Substitutions in a minibinder against a Salmonella PilN family protein

The target is a PilN family protein from Salmonella, possibly a single domain of it.

Target sequence: MKLLLTAENGRTTALAANIPQLQQRQRQQQARLQRQAQRELTQAWQSILTDLANLLPEQAWLTSLNYQQETLELEGLARTFDALLTLETSLRHYVSFPLNRTGATRQDAQGRWQFHYQLTRSAARERAL

Starting binder sequence: SIKEFFKEFMKILMKIFKDPEDAFEAFKSLFFHPFKADGDDEEAEELLEEVYEEVLEEFEEEQ

Structure prediction before any mutation:
Amino acid sequence: MKLLLTAENGRTTALAANIPQLQQRQRQQQARLQRQAQRELTQAWQSILTDLANLLPEQAWLTSLNYQQETLELEGLARTFDALLTLETSLRHYVSFPLNRTGATRQDAQGRWQFHYQLTRSAARERAL
Amino acid sequence: SIKEFFKEFMKILMKIFKDPEDAFEAFKSLFFHPFKADGDDEEAEELLEEVYEEVLEEFEEEQ
């Protein structure tokens, strides 16, 4: 029942004054929820990115990072095969974003190892991130 | 401030990527879509570009 949204009978001063106040409260609540969601997303990414930076051996780096539908896609290069194996092993033990799929591994013209990994979030799929 | 907050993210990405352009593309991929959904695309993009330029300038000074 939405009695507060109904204007009545030419005498709408009290109701008219309440409609703007109600709309302001709704906008304030929506803004607060958005700020909370943004902080949670930002905090989650800060932790994930820090973990990835620590998991990378010195001779490996990323060339692409993309996140969609709870899947984090990583592409990159490793200067040595040992660095590639170290990275893959570390990713298999990374519990926050378990390694789901490994793409083909190829050497480029400079002898560097190309990698492609897909990580799938282990938390409930309903969580934002 | 929000700008200083995003600069910390960009700095972490600079450790993960060797090419700063690749780091910036990843930065945009992670954060541009939420701003685009809010309808403030130009302001959001300008903020992210400003963050990138400032972090890149600081990184080059340290090298």

All structures and effects on binding described here are computed predictions, not experimental measurements.

1. If the binder is given F5E, it will likely bind the target better. Phe5, in the binder's first helix, rests against the target's helical Thr42, whereas Glu5 only grazes it. A charged side chain may sit comfortably at this spot, but the diminished contact does not explain the gain. This variant becomes the parent, the design on which further substitutions are made.

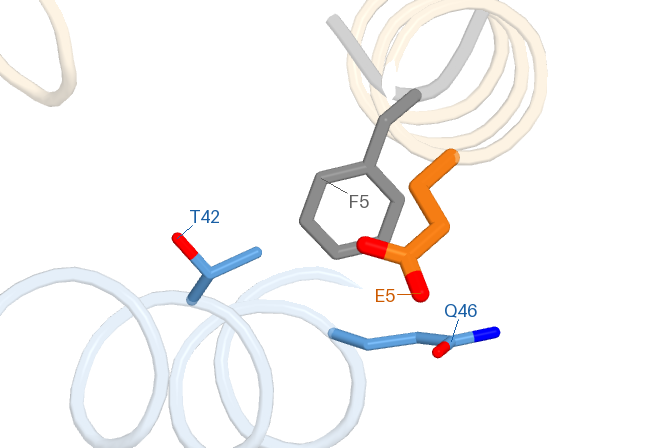
F5E beside target Thr42 and Gln46, with the old side chain in gray, the new one in orange and the target's residues in blue. Only one of the repeated predictions is pictured each time, with dashes for its possible hydrogen bonds; the description keeps to bonds found in a majority of the models.

2. D22S probably impairs binding. Asp22, in the binder's second helix, lies against Thr63 on a target strand, and the shorter Ser22 hardly reaches it. The extra length of aspartate, or perhaps its charge, seems useful here. The parent keeps Asp22.

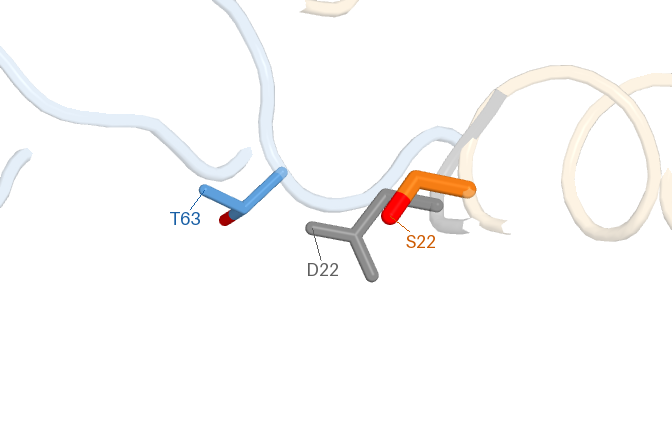
D22S beside target Thr63.

3. With I12V in place, the target is predicted to be engaged about as well as by the parent. Ile12, in the first helix, meets the target's Leu49, and Val12 does the same. Both side chains are branched and nonpolar, and the carbon that valine lacks appears dispensable for this hydrophobic contact. With nothing gained, Ile12 stays.

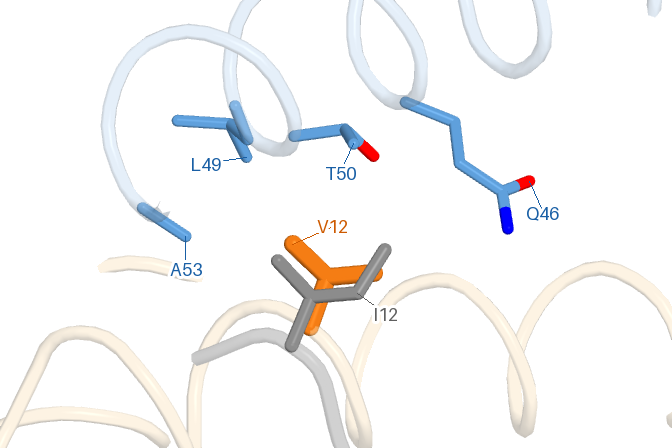
I12V with target Gln46, Leu49, Thr50 and Ala53.

4. In the model, D38F renders the binder no more or less sticky toward the target. Asp38, in the second helix, has no stable partner on the target. Phe38 leans on the target's Gln34 and forms a backbone hydrogen bond to it, yet these additions bring no clear benefit, perhaps because a polar glutamine offers an aromatic ring little hydrophobic surface. The substitution is not kept.

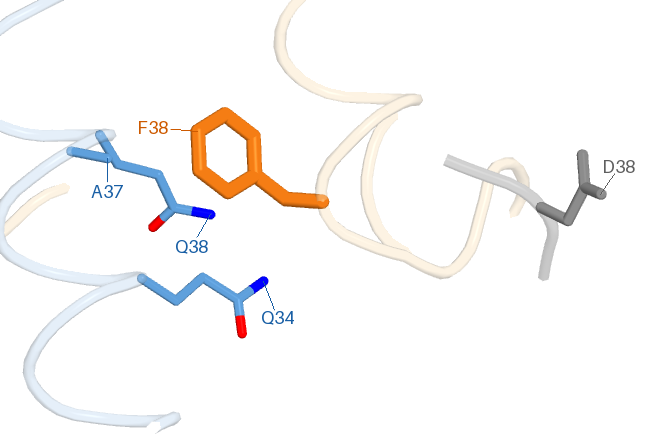
D38F near target Gln34, Ala37 and Gln38, with the old binder laid onto the new pose.

5. Given K18M, the binder will likely bind the target worse. Lys18, in the loop after the first helix, lies against the target's Trp61 and close to the like charge of Arg79. Met18 keeps the tryptophan contact and removes the possible repulsion, which sounds helpful. Elsewhere, however, the binder's Phe31 loses touch with the target's Trp45. That loss may account for the result, or lysine's positive charge may interact favorably with the tryptophan ring. Lys18 is retained.

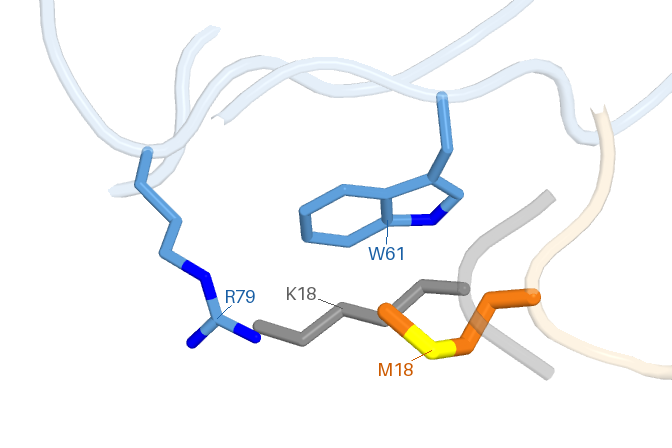
K18M with target Trp61 and Arg79.

6. I16M probably makes little difference to binding. Ile16, at the end of the first helix, nestles among the target's Leu49, Ala53, Leu56 and Leu62, and its backbone hydrogen-bonds to that of Leu62. Met16 preserves this bond and trades Leu49 for Leu52. In addition, the binder's Ala26 reaches target Leu65, and its Ser29 gains a hydrogen bond to the backbone of target Tyr67. The hydrophobic patch seems to accept either nonpolar side chain, and the parent is unchanged.

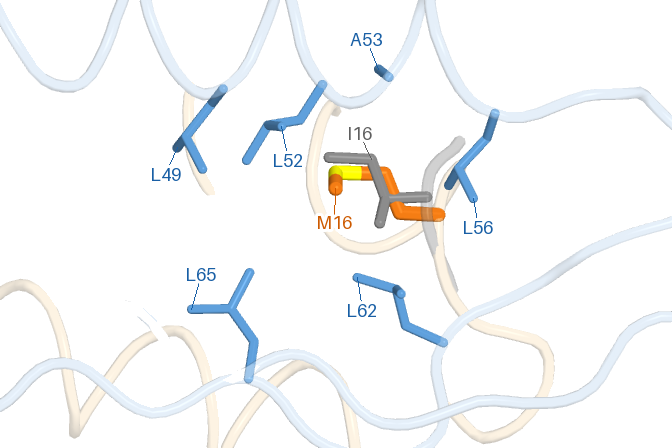
I16M among target Leu49, Leu52, Ala53, Leu56, Leu62 and Leu65.

7. With F17H in place, the target is expected to be engaged less well than by the parent. From the binder's loop, Phe17 lies along a target strand, touching Leu62, Thr63, Ser64 and Leu65. His17 holds on to Leu62 and Thr63 but loses Ser64 and Leu65. Its smaller, more polar ring apparently covers this surface less effectively, so Phe17 remains.

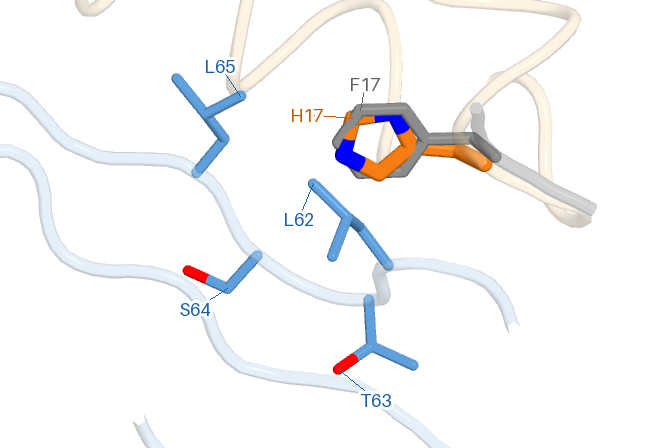
F17H against target Leu62, Thr63, Ser64 and Leu65.

8. F17R is predicted to render the binder far less sticky toward the target. No reliable bound arrangement emerges for this variant, so the contacts of Phe17 with target Leu62 through Leu65 have nothing to be compared with. A plausible reading is that a flexible, charged arginine is a poor replacement for a flat nonpolar ring between leucines. The variant is discarded.

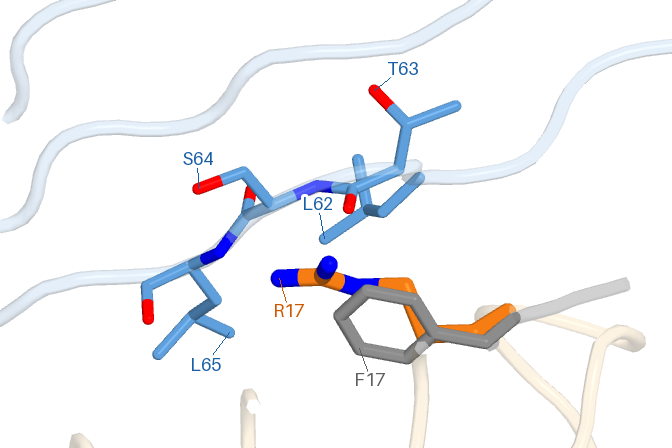
F17R by target Leu62, Thr63, Ser64 and Leu65, with the variant laid onto the earlier design's pose.

9. If the binder receives F9P, it will likely bind the target far better. Phe9, in the first helix, contacts the target's Thr42, Trp45 and Gln46, while Pro9 touches only Thr42. Its neighbors, however, find new partners on the target helix: Glu5 meets Arg39, Glu8 meets Gln46 and Ile12 meets Thr50. The binder's Leu30 loses target Leu65. Proline usually disturbs a helix because it lacks a backbone hydrogen-bond donor. Here the removal of a bulky ring, possibly together with a slight bend, may let the first helix settle more closely against the target. The new parent carries F5E/F9P.

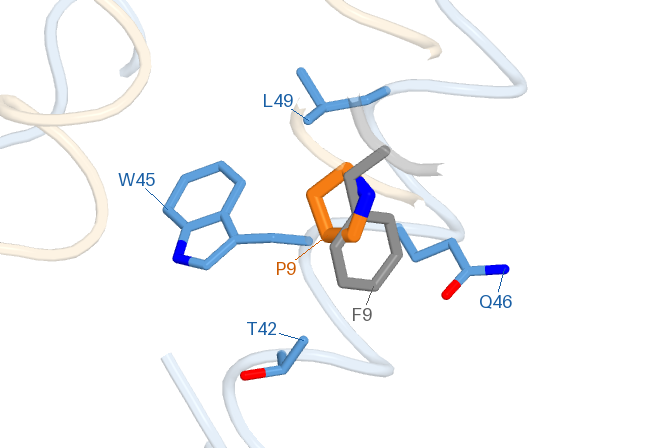
F9P with target Thr42, Trp45, Gln46 and Leu49.

10. F17W probably weakens binding. Like Phe17, Trp17 spans the target strand from Leu62 to Leu65, and it adds a hydrogen bond to the Leu62 backbone. The binder's Leu30 also regains target Leu65. In exchange, the binder's Asp22 leaves target Thr63, and its Ser29 loses a hydrogen bond to target Asn66. The larger ring may nudge the second helix away from the strand, costing more than the new bond provides. Phe17 is kept.

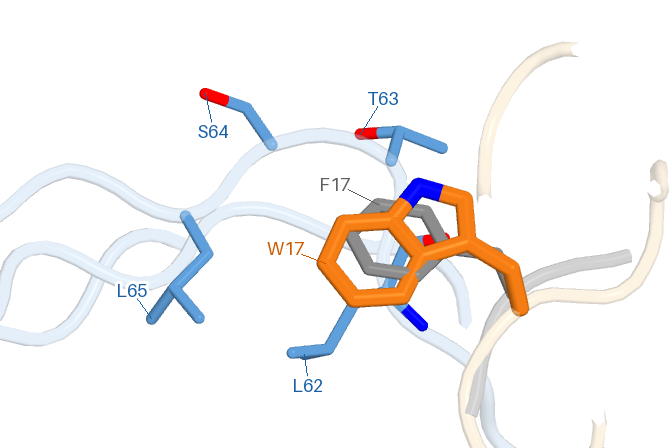
F17W against target Leu62, Thr63, Ser64 and Leu65.

11. With I16M placed in the F5E/F9P parent, the modelled engagement of the target stays about the same. Met16 again exchanges target Leu49 for Leu52, while retaining Ala53, Leu56, Leu62 and the backbone hydrogen bond. The binder's Glu5 forms a salt bridge with target Arg39, and target Leu65 gains the binder's Leu30 but loses its Phe17. A similar result in both parents supports the idea that this patch tolerates some variation in nonpolar shape. Ile16 stays.

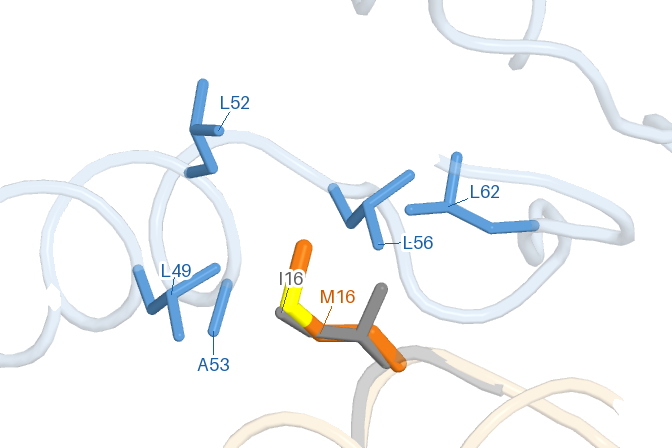
I16M among target Leu49, Leu52, Ala53, Leu56 and Leu62.

12. In this parent, D38F leaves the binder's predicted stickiness toward the target essentially unchanged. Asp38 now hydrogen-bonds to the target's Gln34, and Phe38 replaces that bond with simple side-chain contact. Since polar and aromatic residues fare alike, this site probably contributes little to the interface. Asp38 is retained.

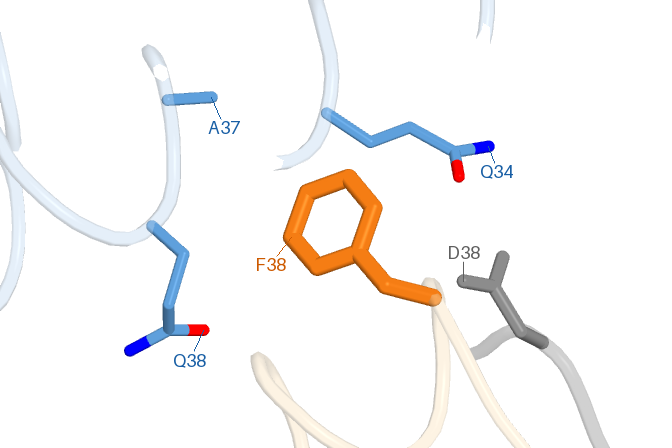
D38F near target Gln34, Ala37 and Gln38, with the old binder superimposed on the new pose.

13. If the binder is given H33E, it will likely bind the target no differently. Position 33 is in the second helix, but neither histidine nor glutamate makes a lasting contact with the target from there. The added negative charge presumably has nothing close enough to attract or repel. The parent keeps His33.

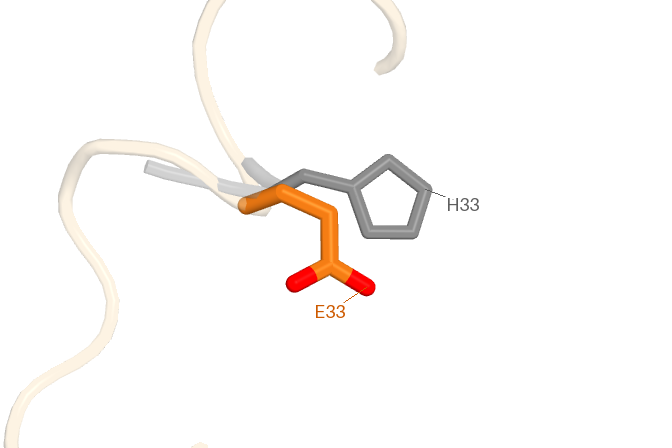
H33E, with no target residue close enough to be drawn.

14. E61A probably has no appreciable effect on binding. The binder's Glu61 lies in its third helix, out of steady contact with the target, and so does Ala61. The binder's Phe6 loses target Gln38 in this variant, without evident cost. Alanine suits a helix, but this distant position seems to offer no direct gain, and the substitution is not carried forward.

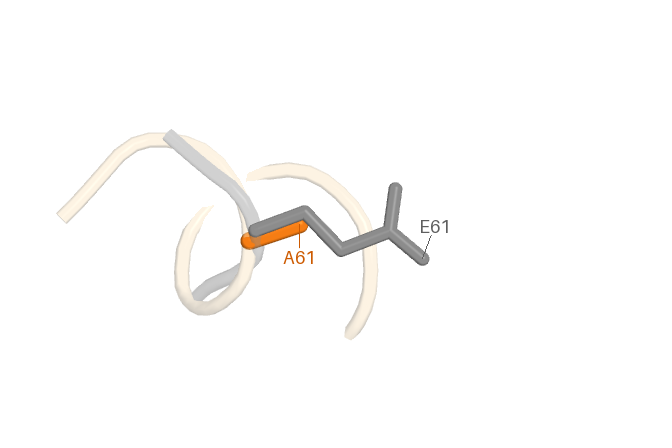
E61A, with no target residue near enough to be shown.

15. With E5D in place, the target is predicted to be held about as well as by the parent. Glu5 rests against the target's Arg39, and the shorter Asp5 forms a salt bridge with it, while the binder's Phe6 loses target Gln38. Salt bridges exposed to water often add little, because both charges are already well solvated, and that may be the case here. Glu5 stays.

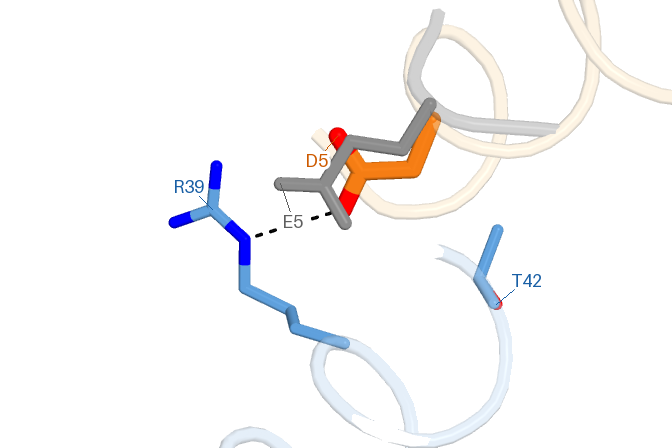
E5D with target Arg39 and Thr42.

16. E5W is expected to make the binder neither more nor less sticky toward the target. Where Glu5 touches only Arg39, Trp5 spreads across the target's Arg35, Gln38, Arg39 and Thr42. The binder's Ile2 also reaches target Arg35 and its Phe31 reaches target Leu41, but Phe6 loses target Gln38 and Pro9 shifts from target Thr42 to Gln46. Broader coverage of a largely polar surface seems to be offset by these rearrangements. The result also cautions against attributing the earlier F5E gain simply to the removal of an aromatic ring. Glu5 is retained.

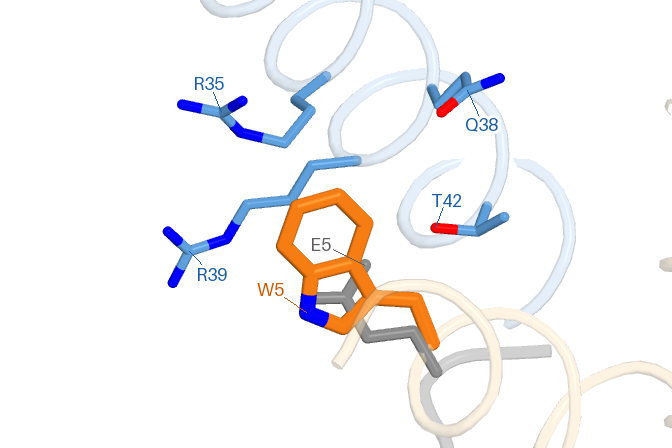
E5W with target Arg35, Gln38, Arg39 and Thr42.

The best design overall is the F5E/F9P variant. Its modelled interface is confident, and it is predicted to bind far better than the starting binder.

Final binder sequence: SIKEEFKEPMKILMKIFKDPEDAFEAFKSLFFHPFKADGDDEEAEELLEEVYEEVLEEFEEEQ

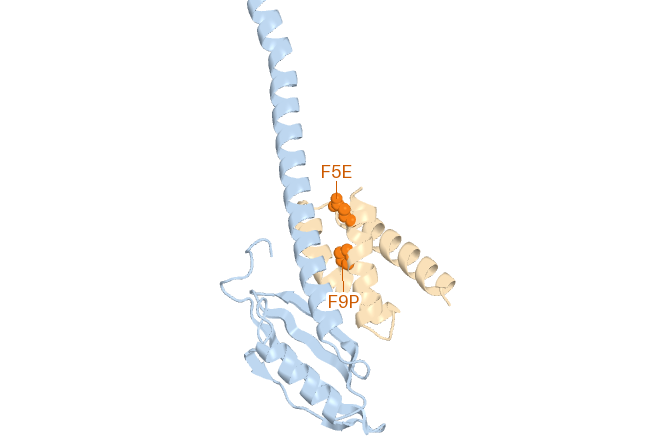
The whole final complex, with the target in pale blue, the binder in pale orange and the side chains changed by F5E/F9P as orange spheres.

For this target, the predictions favor nonpolar side chains over the hydrophobic surface that runs from the Trp45 and Leu49 helix to the Leu62 and Leu65 strand. The binder's Ile12 and Leu13 cover Leu49, its Leu30 and Phe31 cover Trp45, and its Ile16 sits among Leu49, Ala53, Leu56 and Leu62 while pairing backbones with Leu62. Valine serves about equally at position 12, as does methionine at 16. Position 17 is more selective: phenylalanine is preferred to histidine and tryptophan, and most strongly to arginine.

Around that core, the predictions favor keeping the binder's Lys18 against target Trp61, despite nearby Arg79, and its Asp22 against target Thr63. The hydrogen bond from binder Ser29 to target Asn66 may also be worth preserving, although it is never tested alone. Facing target Thr42, binder position 9 does much better with proline than with phenylalanine, apparently through the fit of the surrounding helix. Once proline is present, position 5 accepts glutamate, aspartate or tryptophan, and the substitutions tried at 33, 38 and 61 change little. The predictions argue against disturbing the residues along the target strand, and against assuming that an extra contact, a new salt bridge or the removal of a like charge will strengthen binding on its own.